# Shaping a nanobody against an actinomycete isomerase

A valine on a short helix sits at the centre of this site on an isomerase from Actinomycetes, flanked by alanines, two arginines and a neighbouring loop. The binder was a nanobody (VHH), numbered sequentially rather than by an antibody scheme. All structures and binding effects here were computed, not measured, and may be mistaken.

Target sequence: MPQITVQYPAALAVGFDRRGFALAAHAAASDLISSALEGFKTRFLVLDETVVGDGNPNSHMLHAIVDILPGRPEELKTRLGKLVLGLLEAHLTIPSAYSVQVTTEIRELHRYHQRVLP

Starting nanobody: EVQLVESGGGLVQPGGSLRLSCAASGGTSSSSVTGWFRQAPGKEREFVAAINTRDGLGAYADSVKGRFTISADNSKNTAYLQMNSLKPEDTAVYYCAKANPRRGFDWGQGTLVTVSS

Predicted structure:
């Protein structure tokens, strides 16, 4: 059920181990929140243009949204957010000229439905 | 650590084309992504393009979209940057790069591209 969306600028692509992040996040979050591994889905959206703060071209951002079913305690959601943030940091290598704001947000899914096909 | 060697730079007229090569050898790299950066005199190094060799997907800086194409030949451990419709503002030293296991980048020595009449 967890849906993970990571938005990142093209300028960070060389240093971002996206597949390594996703697999690590699925395993660790599955354990943390007792959610079946096969339900985790991560997508990466590369951004053509980003503007941070005053528009300095060396200022970048990366943002992950983690959507889970409702009902987990607030403390657990805080731990999940920090877990995902740490895994993003561990899978990013940043050029020395860049300043990067890495952020996460935990959201709750509203009226979530799934079907496995065929 | 991987060694990266760029080639293919040179002098070309505006509107012309060049193909850069980045051959990787030695060492172990944890990254499936190879990228190109460039640095013009007096400017900071800037991102140009990257390719994930696992799925073949490329990403480009806005300034080169539609003109540059990144590709890879995994059998030769080589990435290519096809640069078409070159402009004087593309003049720079071009570097290829890969992230390394020690959370840094392995850089090539650079190849100079000059776009001038």
């Amino acid at each position: 059920m967890p849906q993970i969306t990571v938005q990142y600028p093209a300028a960070l692509a060389v240093g971002f181990d996206r597949r390594g992040f996703a697999l690590a996040a699925h395993a660790a979050a599955s354990d943390l929140i007792s959610s079946a591994l096969e339900g985790f889905k991560t997508r990466f959206l590369v951004l053509d243009e980003t503007v941070v703060g005053d528009g300095n071209p060396n200022s970048h951002m990366l943002h992950a949204i983690v959507d889970i079913l409702p009902g987990r305690p607030e403390e657990l959601k805080t731990r999940l957010g920090k877990l995902v943030l740490g895994l993003l940091e561990a899978h990013l290598t940043i050029p020395s000229a860049y300043s990067v704001q890495v952020t996460t947000e935990i959201r709750e899914l509203h009226r979530y439905h799934q079907r496995v096909l065929p | 650590e991987v060694q990266l060697v760029e080639s293919g730079g040179g002098l070309v007229q505006p509107g012309g084309s060049l193909r850069l090569s980045c051959a990787a050898s030695g060492g172990t790299s944890s990254s499936s992504v190879t990228g190109w950066f460039r640095q013009a005199p007096g400017k900071e190094r800037e991102f140009v393009a990257a390719i994930n060799t696992r799925d073949g997907l490329g990403a480009y800086a806005d300034s080169v979209k539609g003109r540059f194409t990144i590709s890879a030949d995994n059998s030769k451990n080589t990435a290519y940057l096809q640069m078409n419709s070159l402009k004087p503002e593309d003049t720079a030293v071009y570097y290829c790069a890969k992230a390394n296991p020690r959370r840094g980048f392995d850089w090539g020595q650079g190849t100079l591209v000059t776009v001038s009449s």

That valine, target V14, initially lay against the binder's V33, F37, F47 and F105. At the edges, binder E44 hydrogen-bonded to target N58, and binder K65 formed a salt bridge with target D48. Every change below was made in the binder, on the current lead, which at first was the starting nanobody.

## Design 1

R103Y/G104W/F105R rewrote part of CDR3. R103 had hydrogen-bonded to the backbone of target E89, G104 had grazed target T93, and F105 had rested on target V14, G15, T93, I94 and P95.

Predicted binding was far weaker, and no reliable pose emerged. Putting a charge on a largely nonpolar patch in place of an aromatic ring was a plausible cause, though either neighbouring change could have contributed.

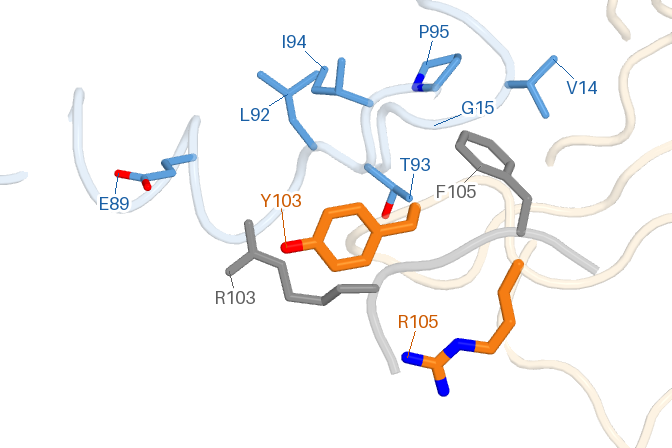
F105R and R103Y, overlaid on the earlier pose near target V14, E89 and T93–P95, with old side chains gray, new ones orange and target residues blue. Throughout, dashed lines are the polar contacts of just the one model drawn; the text follows the consensus of the predictions, so the two can differ.

## Design 2

A50E/R54D introduced acids into CDR2. A50 had lightly touched target A13 and V14, while R54 had lain against target R19 despite their shared charge.

The pair was predicted to be very harmful, leaving the binder's placement uncertain. An aspartate near R19 looks attractive on paper, but any benefit may have been outweighed by a glutamate facing nonpolar helix residues.

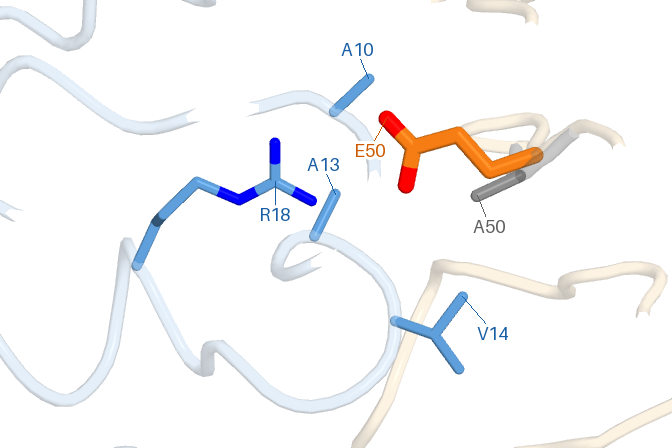
A50E beside target A10, A13, V14 and R18.

## Design 3

G35S/K98G/R103G altered CDR1 and CDR3. G35 and K98 had only brushed target V14, and R103 had bonded to the target's E89 backbone.

Predicted binding fell sharply, with no dependable complex to inspect. The new glycines may have loosened CDR3, or the serine may have crowded V14.

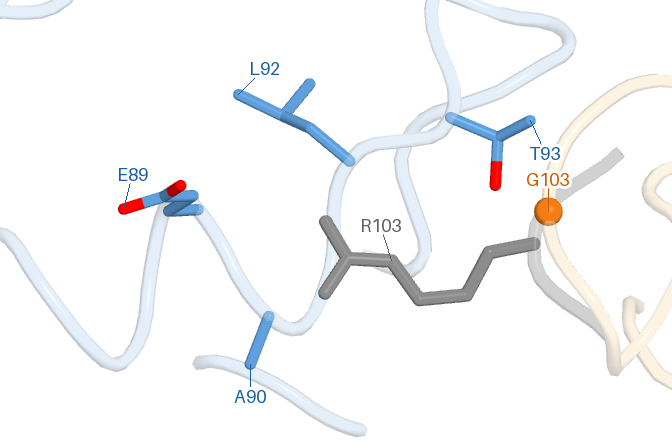
R103G, overlaid on the earlier pose near target E89, A90, L92 and T93.

## Design 4

G35N/F105R replaced the glycine beside target V14 and the ring covering target V14, G15 and T93–P95.

This design was far inferior by the score and had no settled pose. Both changes brought polar groups toward the valine, where shedding water would probably be costly.

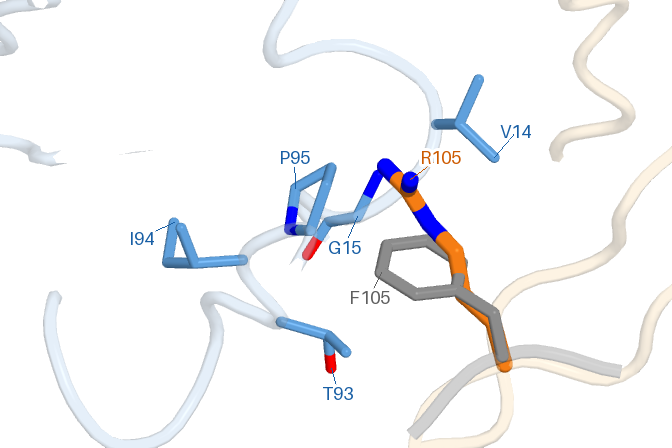
F105R, overlaid on the earlier pose near target V14, G15 and T93–P95.

## Design 5

In G35K/A50E/R103K, charged residues replaced G35, which skimmed target V14, and A50, which skimmed target A13 and V14. Lysine replaced the arginine bonded to the target's E89 backbone.

Predicted binding was greatly reduced, and the binder could not be placed reliably. Long, charged side chains against the helix seemed likelier culprits than the conservative change at 103.

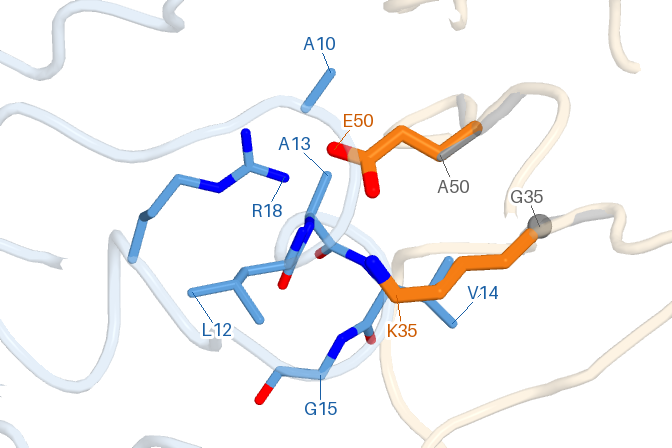
G35K and A50E, overlaid on the earlier pose near target A10, A13, V14 and R18.

## Design 6

G35D/R54Y/G104S changed all three CDRs. G35 had been just within reach of target V14, R54 had leaned on target R19, and G104 had grazed target T93.

The combination was predicted to be very harmful and yielded no trustworthy pose. Every design replacing G35 had now fared badly, suggesting little room there, although it had never been changed alone.

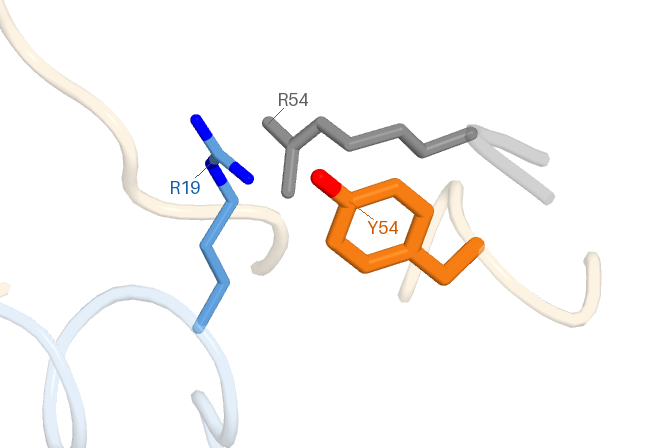
R54Y beside target R19.

## Design 7

V33N/R54Y/F105Y also spanned the CDRs. V33 had pressed on target V14, R54 on target R19, and F105 on target V14, G15 and T93–P95.

Predicted binding was far stronger, and this became the current lead. N33 kept the V14 contact while hydrogen-bonding to target R18 and the backbone of target A13 and F16. Y54 lay against R19 and hydrogen-bonded to it. Y105 preserved the ring's packing and added a bond to the G15 backbone. Elsewhere, binder A99 settled onto target T93, binder F47 left V14, and binder D62 approached the like-charged target D48.

Adding hydrogen bonds while keeping the packing at these positions probably explained the gain, but no single change could be credited.

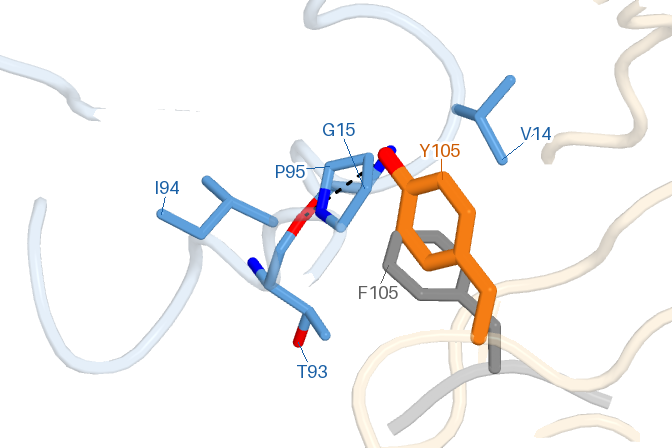
F105Y beside target V14, G15 and T93–P95.

## Design 8

T34V/Y54R replaced a CDR1 threonine at the fringe of target V14 and the tyrosine that packed on and bonded to target R19.

Predicted binding improved, so both changes were carried forward. V34 still made only slight contact, and R54 lay against R19, again bringing like charges together. The contacts did not explain the gain. Valine may have steadied the binder's own structure beside N33.

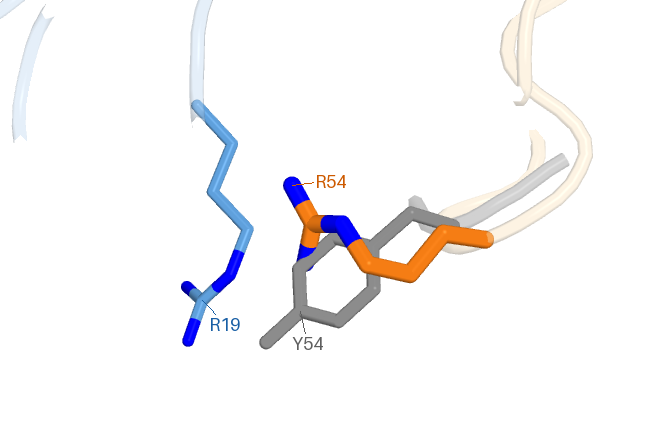
Y54R beside target R19.

## Design 9

R54Y/G58T/R103K changed the arginine resting on target R19, along with G58 and R103, neither of which had a steady target contact in the current lead.

Predicted binding was essentially unchanged, and the current lead stayed. Y54 packed on R19, while T58 and K103 found no lasting partner. Binder L57 gained contact with target R18 as binder N33 lost its bond to it, so small effects may have cancelled.

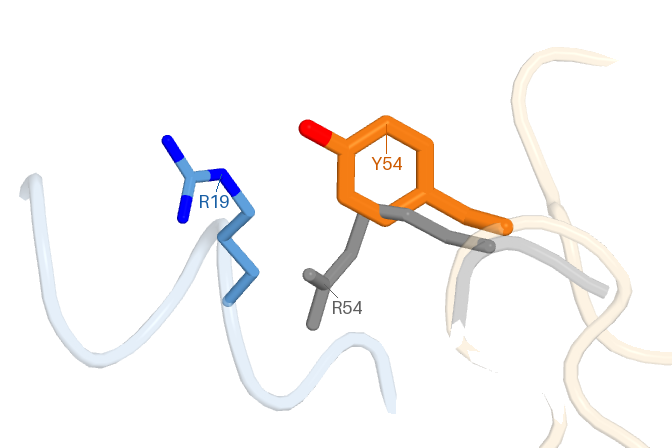
R54Y next to target R19.

## Design 10

S31N/S32Y/R54Y paired CDR1 changes with replacement of the arginine lying on target R19. S31 had barely reached target V14, and S32 had no consistent partner.

The set was predicted to be harmless but was not adopted. N31 grazed R19, Y32 made no steady contact, and Y54 packed on R19. Binder A50 moved against target A13 and V14, and binder D62 no longer lay near the like-charged target E49. Arginine and tyrosine seemed similarly acceptable at 54, perhaps because both can lay a flat group against R19.

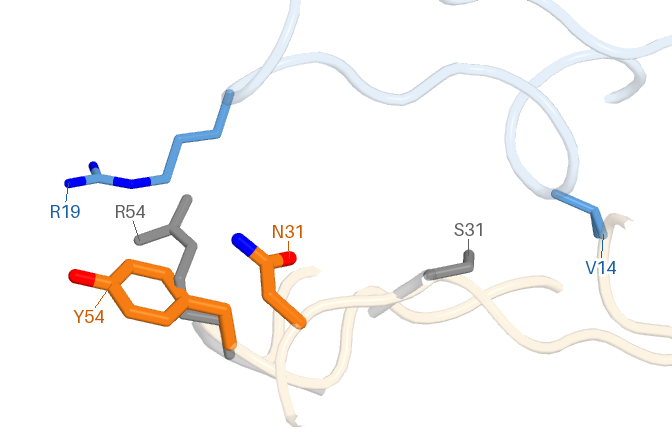
R54Y and S31N near target V14 and R19.

## Design 11

N33F/A50F/A97I added nonpolar bulk. N33 had packed on target V14 and bonded to target R18 and the A13 and F16 backbone. A50 had brushed target A13 and V14, and A97, in CDR3, only V14.

Predicted binding was much weaker, with no credible pose. Phenylalanine cannot make the asparagine's side-chain hydrogen bonds, and the larger residues probably overfilled the space around V14.

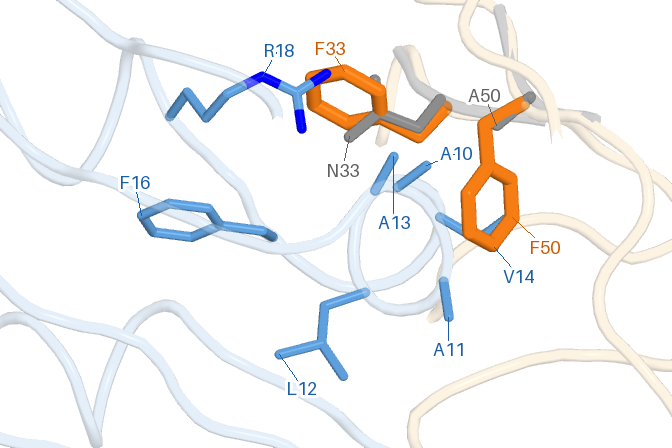
N33F and A50F, overlaid on the earlier pose near target A10–V14, F16 and R18.

## Design 12

R54K/A99M replaced the arginine against target R19 and the CDR3 alanine against target T93.

By the score, the result was far inferior. K54 kept a positive charge near R19 but lost the packing, while M99 reached target G15 as well as T93. Lysine may have retained arginine's drawback without its benefit, or methionine may have crowded the site.

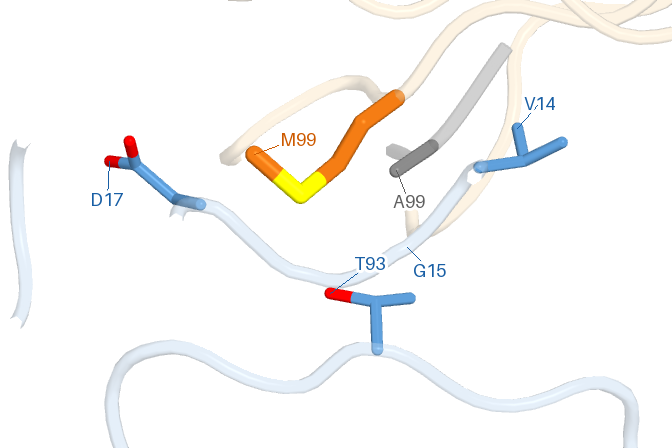
A99M beside target V14, G15, D17 and T93.

## Design 13

G35E/A50V enlarged two small residues: G35 had lightly touched target V14, and A50 target A13 and V14.

Predicted binding dropped steeply, and no pose could be trusted. A buried glutamate could have been enough, but the result also fitted the idea that these positions must leave room for the helix.

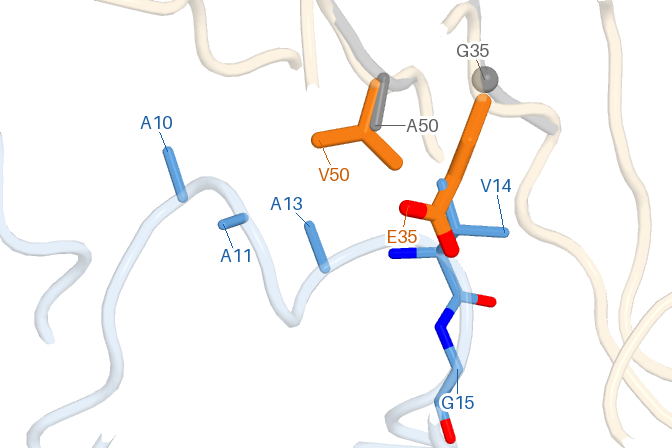
G35E and A50V, overlaid on the earlier pose near target A10, A11 and A13–G15.

## Design 14

N52D/R54Y/G104R changed CDR2 and CDR3. N52 had barely met target R18, R54 had rested on target R19, and G104 had skimmed target T93 and I94.

These changes were predicted to be helpful and became part of the current lead. D52 formed a salt bridge with R18, Y54 packed on R19, and R104 only grazed T93. Binder S31 gained contact with target D17, binder F37 with target P95, and binder R103 again bonded to the target's E89 backbone.

Since designs 9 and 10 had included R54Y without benefit, the salt bridge was an appealing explanation, though R104 might have helped by reshaping CDR3.

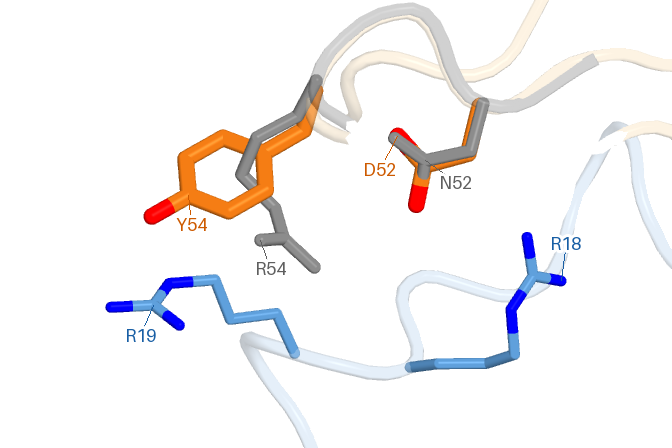
R54Y and N52D beside target R18 and R19.

## Design 15

S31N/S32N/R103K replaced the serine against target D17, its unengaged neighbour, and the arginine now bonded to the backbone of target E89, A90 and L92.

Predicted binding held about level, so the current lead was retained. N31 kept the D17 contact and bonded to the target's V14 backbone, while N32 stayed unengaged. K103 bonded to E89 and L92 but not A90. Lysine apparently could do much of arginine's job, donating hydrogen bonds to carbonyls at the helix's end.

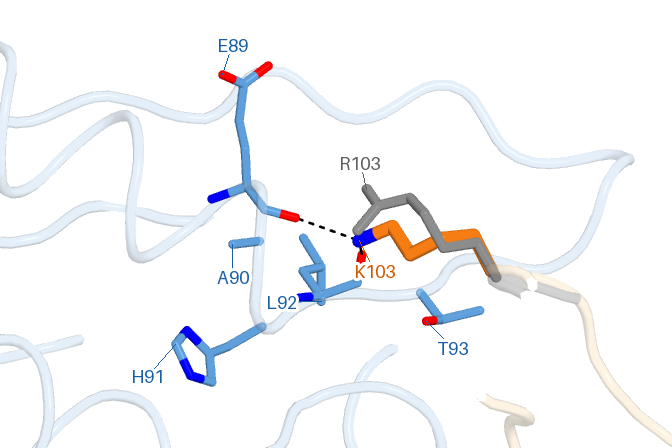
R103K beside target E89–T93.

## Design 16

Y54P/N100R replaced the ring on target R19 and a CDR3 asparagine that scarcely touched target T93.

Predicted binding was markedly reduced. P54 had no steady contact, although binder R100 and R102 made backbone hydrogen bonds with T93. Binder F37 shifted from target P95 to V14, binder S31 left target D17, and binder N33 lost its bond to target R18. Proline may have distorted CDR2 besides giving up the R19 packing.

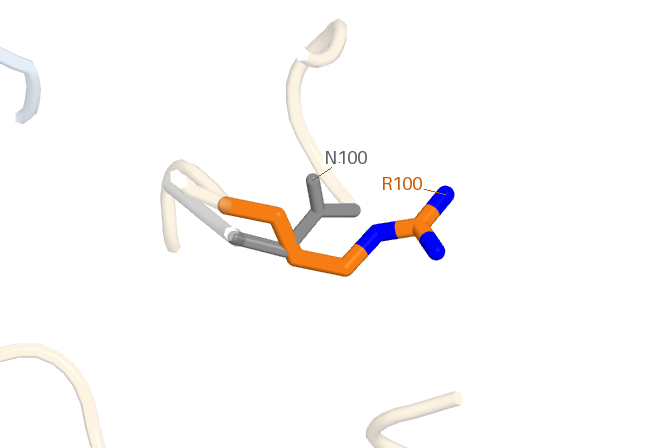
N100R, with no target residue close enough to be drawn.

## Design 17

Y54S/R103A shortened the side chains that packed on target R19 and bonded to the backbone of target E89, A90 and L92.

Predicted binding was weaker. S54 made no lasting contact, A103 merely brushed target T93, and binder S31 lost target D17. Both replacements were probably too short to reach the former partners.

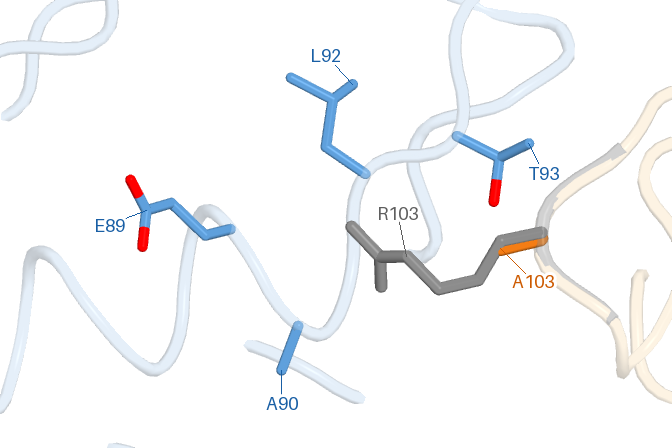
R103A beside target E89, A90, L92 and T93.

## What this target wants from a binder

Design 14 was the best overall, carrying V33N/T34V/N52D/R54Y/G104R/F105Y relative to the start. Its predicted binding was far stronger than the starting nanobody's, and its interface was modelled with confidence.

Final nanobody: EVQLVESGGGLVQPGGSLRLSCAASGGTSSSSNVGWFRQAPGKEREFVAAIDTYDGLGAYADSVKGRFTISADNSKNTAYLQMNSLKPEDTAVYYCAKANPRRRYDWGQGTLVTVSS

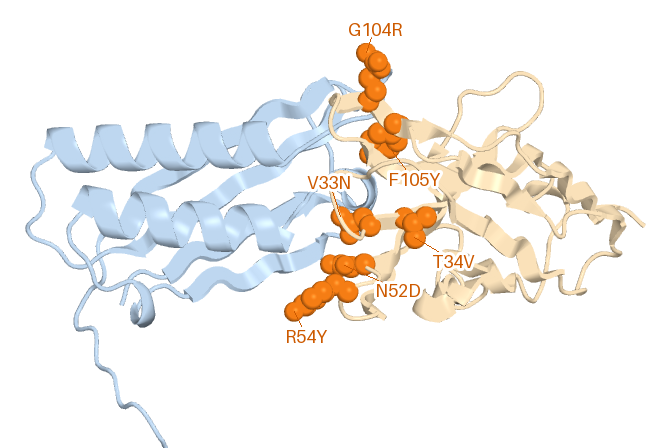
The whole final complex, with the target pale blue, the binder pale orange and side chains that differ from the start shown as orange spheres.

The predictions favored a close fit around target V14, edged with hydrogen bonds. Binder position 105 suited an aromatic ring over target V14, G15 and T93–P95, with tyrosine also bonding to the backbone. Position 33 suited a compact polar residue, asparagine, reaching target A13, F16 and R18.

Around that core, the favored side chains were aspartate at 52 for target R18, tyrosine or arginine at 54 to lie against target R19, and arginine or lysine at 103 for the backbone around target E89. Framework F37, F47 and A59 of CDR2 supplied further packing, while E44 and K65 held the polar edge. Positions 31, 32 and 58 appeared tolerant.

The predictions disfavored enlarging or charging G35 and A50, arginine at 105, added bulk around V14, and residues at 54 that gave up the R19 packing. Because changes always came in groups, these preferences remain inferences from recurring patterns.